The target is the Asp23/Gls24 family envelope stress response protein from the Terrabacteria group, and the binder is a 94-residue minibinder.

Target sequence: MTELNVDGMALAPGVVETIVSIAANEVEGVACIGPSTTSGLRSVFGSKPTTQGIEITVGEDDKLQISIRVDVYYGFVLPDLAASIRQAISDAVTSQVGIPVGAVDVYIDGMQFAR

Starting binder, the first baseline: SLSDSEVMLKLAKYVKKGEKIVKKKKPDKKKLAKILEKQIKLIDKNGVQSRFLSIVQFALKKVKRNPKKIVQNYELLQLVFNDSEEFQEVLKSQ

The two are predicted to dock like this:
């Protein structure tokens, strides 16, 4: 992902992805961001994780195009959950990054039982 | 109130403690929550004048609102901390 320029300052790709990840994780029903068994093992051994499962690009209209892959808990109405995730991400990115969000595509890759 | 540089110095001490906690085989969520609270209070008390601290403040508060995922969300904060050259220099000085 290329650097994003906000108010004349470049933002590193990891900062925007972190905002997206944390906002999505706040939504009830989201278990985790992206399926990544390799990243989990590297975190245990001291490697820092990346925000796998998130892709951010700048569209032709200069708006952010965001896609996110999540695992969710059983027991939620998936279209409603996806809409909640889209809204949480759009709100967080708009307020913190200041670049308009063109789309947020939510992919539900798996399901888990709640703990 | 403290300047942004002074806030970063104090923040760096908490960040190092939080990093040690999340690297453990079974991270202690209570200790991590206490460190998170101290980081939030530090920034709230002194205000925010930089984009870095504004993003950190936002992210810390969101992590606090979701205590069930505190470990994984705190690990994600490392991406924010690592992307500030000024803050990384402060961390090295610790």
């Amino acid at each position: 992902m290329t650097e994003l320029n906000v108010d004349g300052m470049a933002l590193a790709p990891g900062v925007v992805e972190t905002i997206v990840s944390i906002a999505a994780n706040e939504v009830e029903g989201v278990a985790c961001i992206g399926p990544s068994t390799t990243s989990g093992l590297r975190s245990v051994f001291g490697s820092k994780p990346t925000t796998q499962g998130i892709e951010i690009t700048v569209g032709e209209d200069d708006k952010l195009q965001i896609s996110i892959r999540v695992d969710v808990y059983y027991g939620f109405v998936l279209p409603d959950l996806a809409a909640s995730i889209r809204q949480a991400i759009s709100d967080a990115v708009t307020s913190q990054v200041g670049i308009p969000v063109g789309a947020v595509d939510v992919y539900i890759d798996g399901m888990q039982f709640a703990r | 109130s403290l300047s942004d540089s002074e806030v970063m110095l104090k923040l760096a001490k908490y960040v190092k403690k939080g990093e040690k906690i999340v690297k453990k085989k079974k991270p202690d969520k209570k200790k991590l929550a206490k460190i998170l609270e101290k980081q939030i209070k530090l920034i709230d008390k002194n205000g925010v004048q930089s984009r870095f601290l504004s993003i950190v403040q936002f992210a810390l508060k969101k992590v606090k609102r979701n205590p069930k995922k505190i470990v994984q969300n705190y690990e994600l904060l490392q991406l924010v901390f690592n992307d500030s050259e000024e803050f990384q220099e402060v961390l090295k000085s610790q």

Every structure and every ranking here was computed; no experiment stands behind any of them, so they describe how good an interface is expected to be, not whether anything binds.

## Step 1: F58R and N66D

Two changes were made together: F58R in the binder's helix 3 and N66D in the loop after it. The pair ranked worse than the baseline, which stayed as it was. In the baseline, F58 lay against A92 and Q96 on a target helix, while the side chain of N66 hydrogen-bonded to the backbone of the target's N25. Neither replacement was placed reliably in the model, so their new contacts cannot be read. A likely reason is that R58 put a charge where an aromatic ring had rested against A92, but N66D may have contributed just as much.

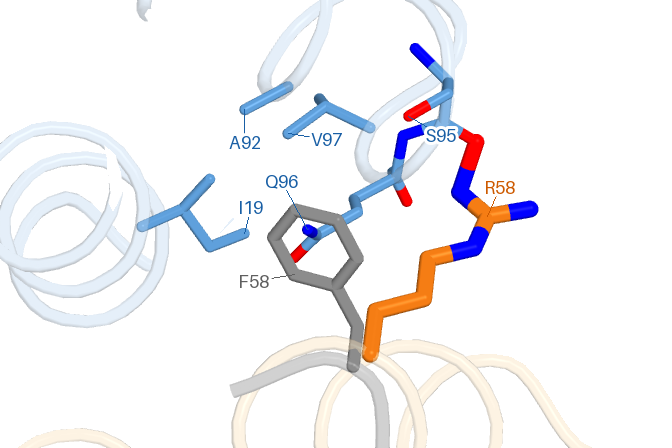
Close-up of F58R, with the old side chain in gray, the new one in orange and the target's I19, A92, S95, Q96 and V97 in blue. The close-ups each come from a single predicted structure, whose polar contacts are dashed; the discussion ignores those that don't recur across predictions.

## Step 2: L76E and L77Y

Next came two neighboring changes in the binder's helix 4, L76E and L77Y. Predicted binding was weaker, and neither was kept. L76 had made a hydrogen bond through its own backbone to the target's T18, and L77 had only a marginal contact with T18 and I22. The model gave no dependable position for E76 or Y77. The new charge and the bulkier ring may both have suited this partly nonpolar surface poorly, though the step cannot say which mattered more.

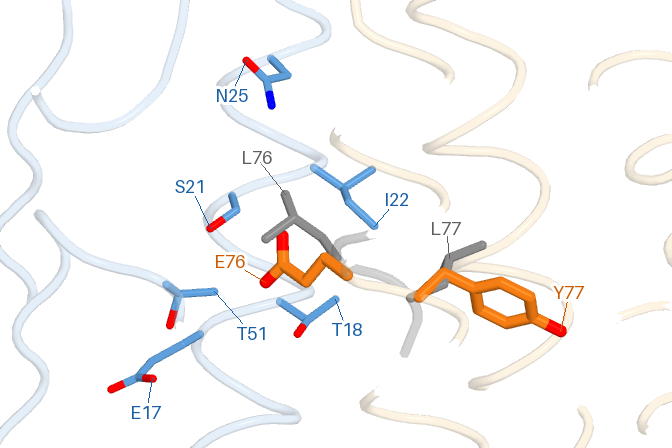
Close-up of L76E and L77Y, laid onto the earlier design's pose, with the target's E17, T18, S21, I22, N25 and T51.

## Step 3: R51M and K69E

This step paired R51M, in helix 3, with K69E, in the loop between helices 3 and 4. The double change ranked below the baseline and was dropped. R51 had been doing several jobs: resting against the target's V6, forming a salt bridge with D7 and hydrogen-bonding through its side chain to the backbone of Q96. K69 had reached the backbone of N25 and V30, bonded to the N25 side chain and lain against N25 and A31. Neither new side chain could be placed with confidence. The plainest inference is lost positive charge: methionine cannot pair with D7, and glutamate reverses the charge at 69. The two effects were not separated.

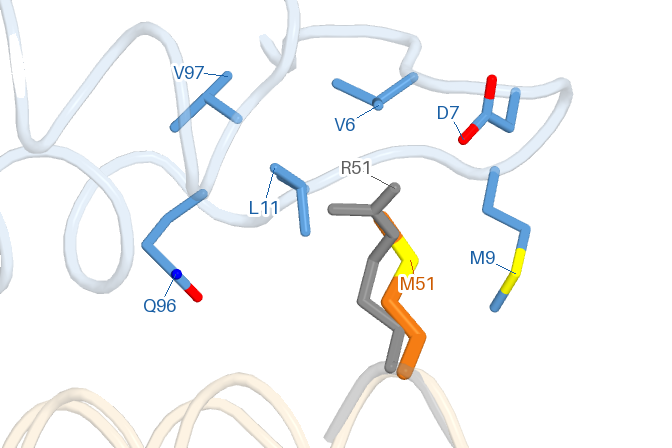
Close-up of R51M, laid onto the earlier design's pose, with the target's V6, D7, M9, L11, Q96 and V97.

## Step 4: N73T

A single change followed, N73T in helix 4. It ranked worse, so N73 stayed. The asparagine had hydrogen-bonded to the target's N25, a helix residue near the binder's loop. T73 had no trustworthy placement in the model. Threonine is shorter and lacks the amide group, so losing that hydrogen bond probably carried a cost in this version of the design.

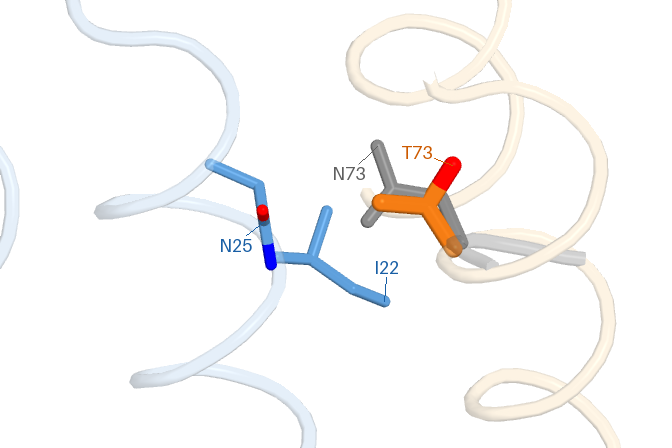
Close-up of N73T, with the target's I22 and N25.

## Step 5: V15K, L36I, E75K and L76T

Four changes were tried at once: V15K in helix 1, L36I in helix 2, and E75K and L76T in helix 4. Together they ranked better, and all four were carried into the new baseline. Positions 15 and 36 had no steady target contact before or after. E75 had grazed the target's P49, and K75 settled on nothing in particular. At 76, the backbone hydrogen bond to T18 survived the change, and the threonine side chain now lay against T18 as well. Elsewhere, N73 came to rest against I22, while R51 lost its contact with V6. Threonine's smaller, mildly polar side chain may fit beside T18, but with four changes made together, none can be given the credit.

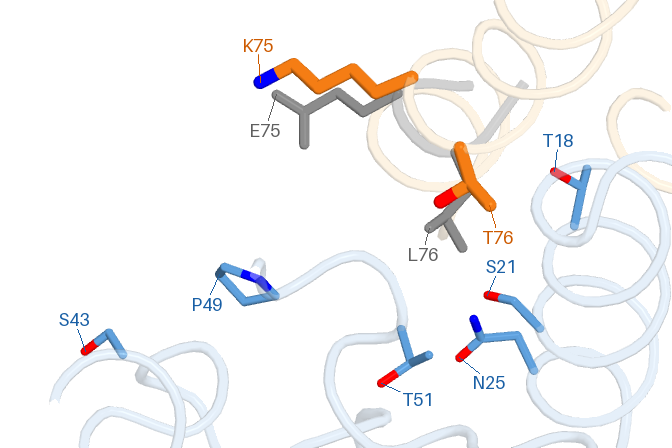
Close-up of L76T and E75K, with the target's T18, S21, N25, S43, P49 and T51.

## Step 6: V63D

Here one residue in helix 3 was altered, V63D. Predicted affinity was far lower, and the baseline kept its valine. V63 had sat against the target's I22, a nonpolar helix residue. The aspartate's position was not predicted confidently. Because this was the only change, the large drop belongs to it, and the likely cause is a negative charge replacing a greasy side chain next to isoleucine.

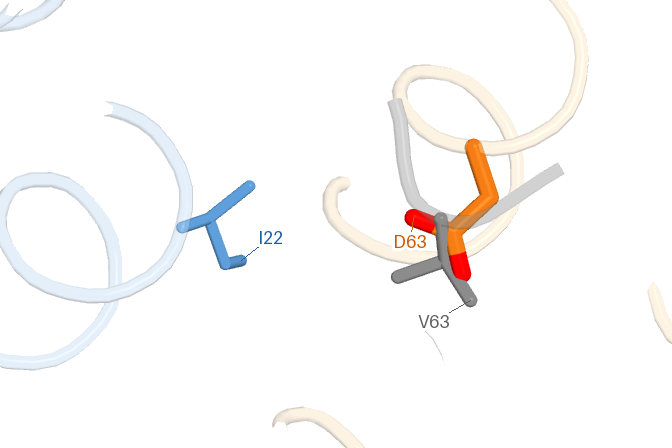
Close-up of V63D, with the target's I22.

## Step 7: K69Y and L77V

K69Y in the loop was combined with L77V in helix 4. The pair ranked far worse and was rejected. K69 was by now hydrogen-bonding to the backbone of N25, V30 and A31 and to the N25 side chain, while L77 made only slight contact with T18. Neither Y69 nor V77 had a firm position in the model. Tyrosine lacks lysine's positive charge, which may explain part of the fall, but the contribution of L77V remains unknown.

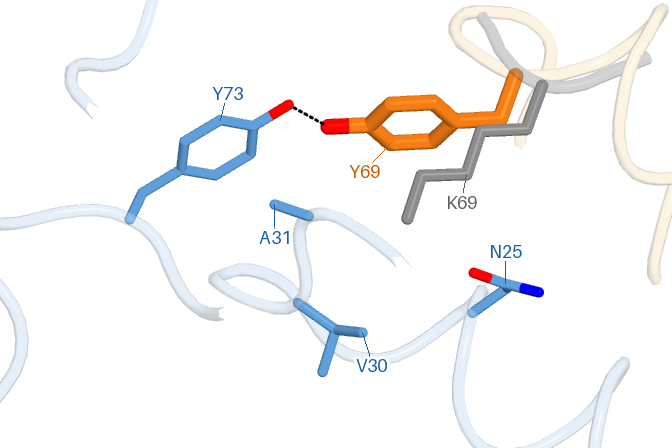
Close-up of K69Y, with the target's N25, V30, A31 and Y73.

## Step 8: Q72E and L79K

Two helix 4 positions changed next, Q72E and L79K. Predicted binding was stronger, and both moved into the baseline. Q72 had barely met the target's N25; E72 hydrogen-bonded to it. L79 had touched G14 and T18 only lightly, whereas K79 lay along G14 and its side chain hydrogen-bonded to the backbone of P49. Both changes exchanged a weak contact for a polar one, which plausibly helped, though the gain cannot be divided between them.

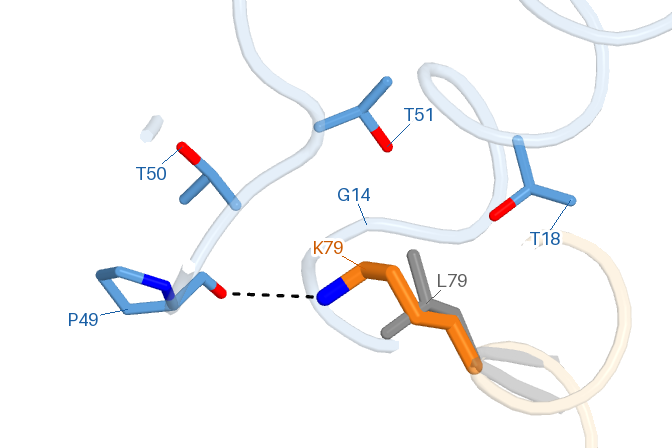
Close-up of L79K, with the target's G14, T18, P49, T50 and T51.

## Step 9: K62L and E72D

This step joined K62L, in helix 3, to E72D, in helix 4. The result ranked far lower than the baseline, and both changes were discarded. K62 had rested against I22 and formed a salt bridge with the target's E26, and E72 had hydrogen-bonded to N25. No reliable pose was available for L62 or D72. Leucine cannot form a salt bridge, so an unpaired E26 is a reasonable suspect, but the shorter acid at 72 could have added to the loss.

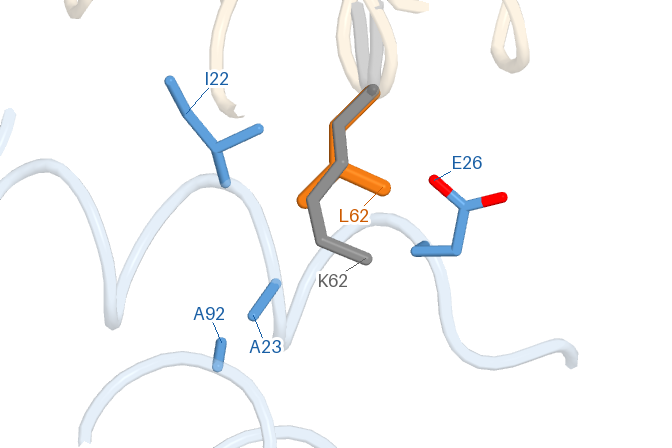
Close-up of K62L, with the target's I22, A23, E26 and A92.

## Step 10: V80L

The only change was V80L, in helix 4. It ranked better and was kept. V80 had leaned on the target's T18; L80 held that contact and also reached V15 on the same target helix. Two other contacts disappeared, N73 with I22 and K79 with G14, so the gain came despite some losses. Leucine's greater size, which lets it cover more nonpolar surface, is the simplest explanation.

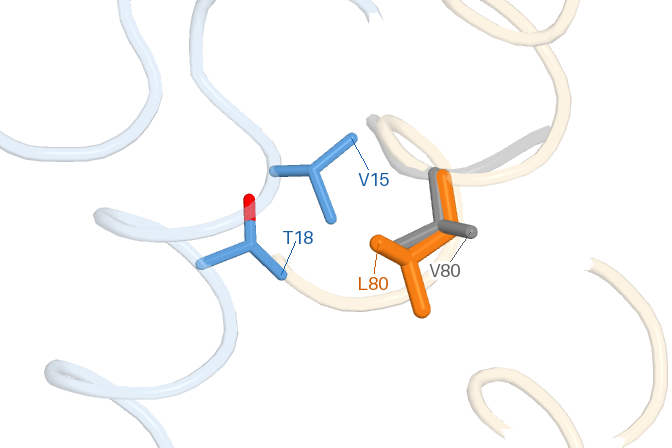
Close-up of V80L, with the target's V15 and T18.

## Step 11: F58Y

Position 58 in helix 3 was revisited with F58Y alone. Predicted affinity was about the same, and the baseline kept phenylalanine. Both F58 and Y58 lay against the target's A92 and Q96. Tyrosine keeps the aromatic ring and adds only a hydroxyl, which is probably why so little changed.

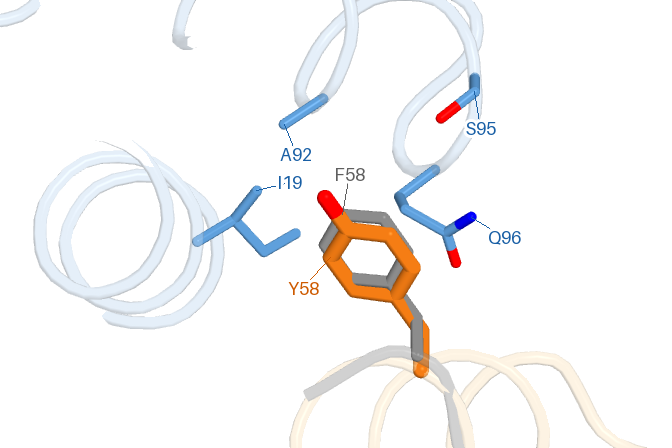
Close-up of F58Y, with the target's I19, A92, S95 and Q96.

## Step 12: G18A

G18A was made by itself in helix 1. Its ranking was essentially level with the baseline, and it was not adopted. Neither the glycine nor the alanine had a steady contact with the target. With a small change away from the interface, little effect on predicted binding is unsurprising.

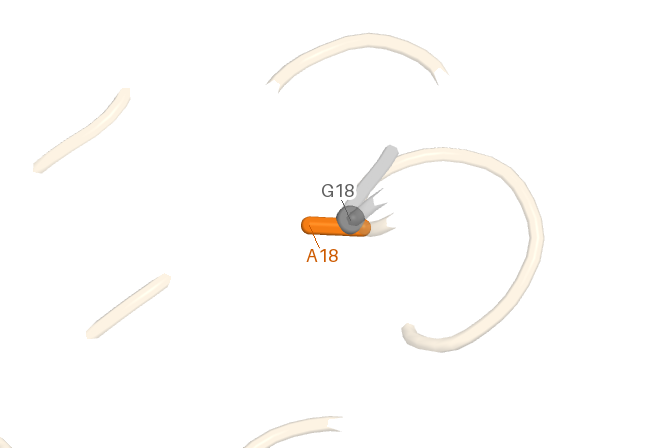
Close-up of G18A, with no target residue close enough to be drawn.

## Step 13: D44E and N73T

N73T returned, this time with D44E in helix 2. The combination ranked better, and both changes entered the baseline. Position 44 had no steady target contact with either acid. At 73, the hydrogen bond to N25 gave way to T73 resting against that same residue. R51 regained its contact with V6, and L77 now lay against I22, while E72 lost its hydrogen bond to N25 and T76 its side-chain contact with T18. N73T had ranked worse alone on an earlier baseline, so either the intervening changes or D44E may have altered its effect; the contacts do not settle which.

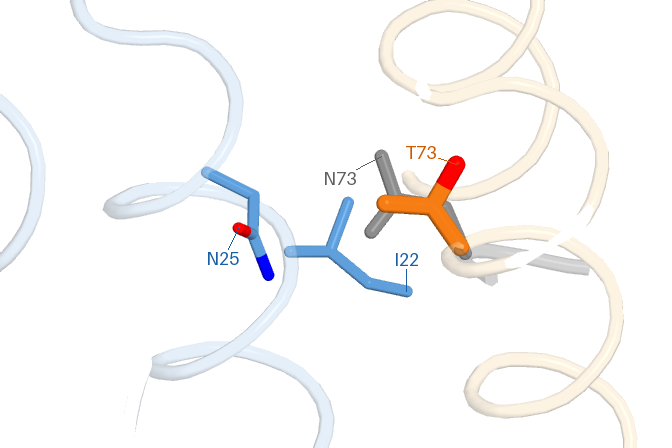
Close-up of N73T, with the target's I22 and N25.

## Step 14: V63I

V63I tested a slightly larger nonpolar residue in helix 3. It ranked far worse, and valine was retained. I63 still rested against the target's I22, just as V63 had, but L77 lost its own contact with I22. The extra bulk may have crowded this spot, although so modest a shift in contacts does not fully account for so large a drop.

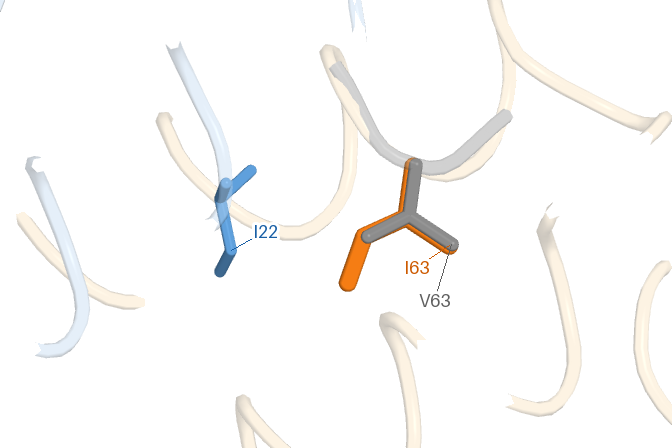
Close-up of V63I, with the target's I22.

## Step 15: K69M and L80Q

K69M in the loop was paired with L80Q in helix 4. Predicted binding was far weaker, and neither change was accepted. K69 had held its hydrogen bonds to N25, V30 and A31, and L80 had lain against V15 and T18. The model placed neither M69 nor Q80 with confidence. Methionine gives up the positive charge and glutamine puts a polar group beside V15; either could have hurt, and the pair does not tell them apart.

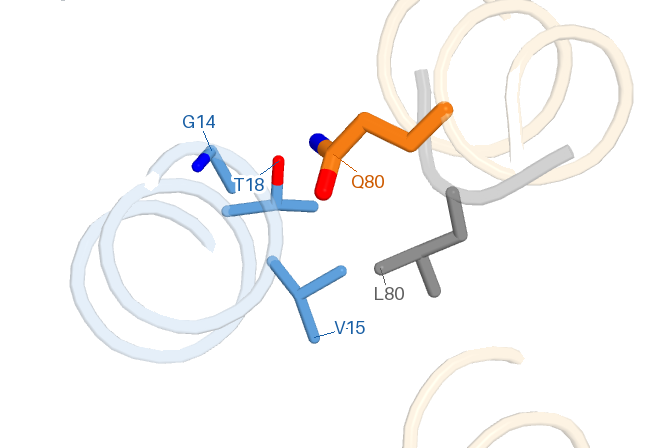
Close-up of L80Q, laid onto the earlier design's pose, with the target's G14, V15 and T18.

## Step 16: R65K, K69I, E72L and L77I

Four changes were combined: R65K in helix 3, K69I in the loop, and E72L and L77I in helix 4. The set ranked far below the baseline, which again stood. R65 had formed a salt bridge with the target's E26, K69 had kept its hydrogen bonds around N25, V30 and A31, E72 had barely met N25, and L77 had rested against I22. None of the replacements was confidently positioned. Isoleucine at 69 cannot supply lysine's charge or hydrogen bonds, a plausible part of the loss, but any of the four may have contributed.

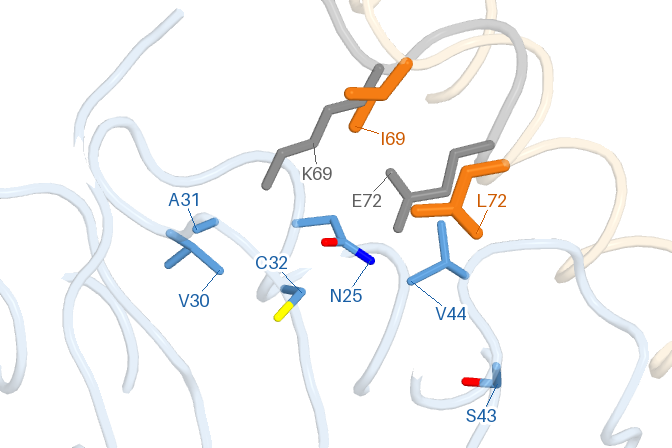
Close-up of K69I and E72L, with the target's N25, V30, A31, C32, S43 and V44.

## The final design

The best design was the baseline set at step 13. It ranked far better than the start and carries V15K, L36I, D44E, Q72E, N73T, E75K, L76T, L79K and V80L.

Final binder: SLSDSEVMLKLAKYKKKGEKIVKKKKPDKKKLAKIIEKQIKLIEKNGVQSRFLSIVQFALKKVKRNPKKIVETYKTLQKLFNDSEEFQEVLKSQ

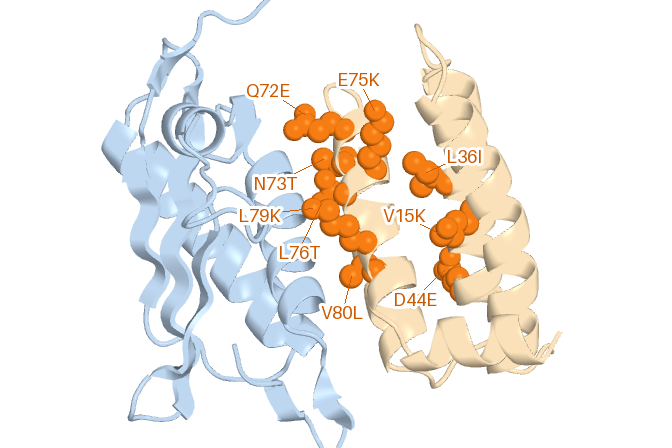
The whole final complex, with the target in pale blue, the binder in pale orange and the side chains that differ from the start as orange spheres.

## What this target wants from a binder

The predictions favor a nonpolar center with charged and polar contacts around it. The clearest lesson is at 63, facing the target's I22: valine was preferred, and both aspartate and isoleucine, each tested alone, ranked far worse. At 80, leucine is favored over valine for its reach across V15 and T18; glutamine fared badly, but only alongside K69M. Position 58 accepts either phenylalanine or tyrosine against A92 and Q96, while arginine there ranked worse in company with N66D.

Around that center, the predictions favor positive side chains: R51 near D7, K62 and R65 near E26, and K69 in the loop by N25, V30 and A31. Every set that replaced K69 ranked worse, whether with glutamate, tyrosine, methionine or isoleucine, yet each included another change, so its importance is likely, not isolated. The same caution applies to R51, K62 and R65.

Helix 4 depends more on context. Threonine at 73 ranked worse in one setting and was part of a better design in another. Threonine at 76, glutamate at 72 and lysine at 79 all arrived in favorable combinations, so their separate worth is unknown. Leucine at 77 is the cautious choice, since every set that replaced it ranked worse. What the predictions advise against most firmly is putting a charge, or even a little extra bulk, at position 63 against I22.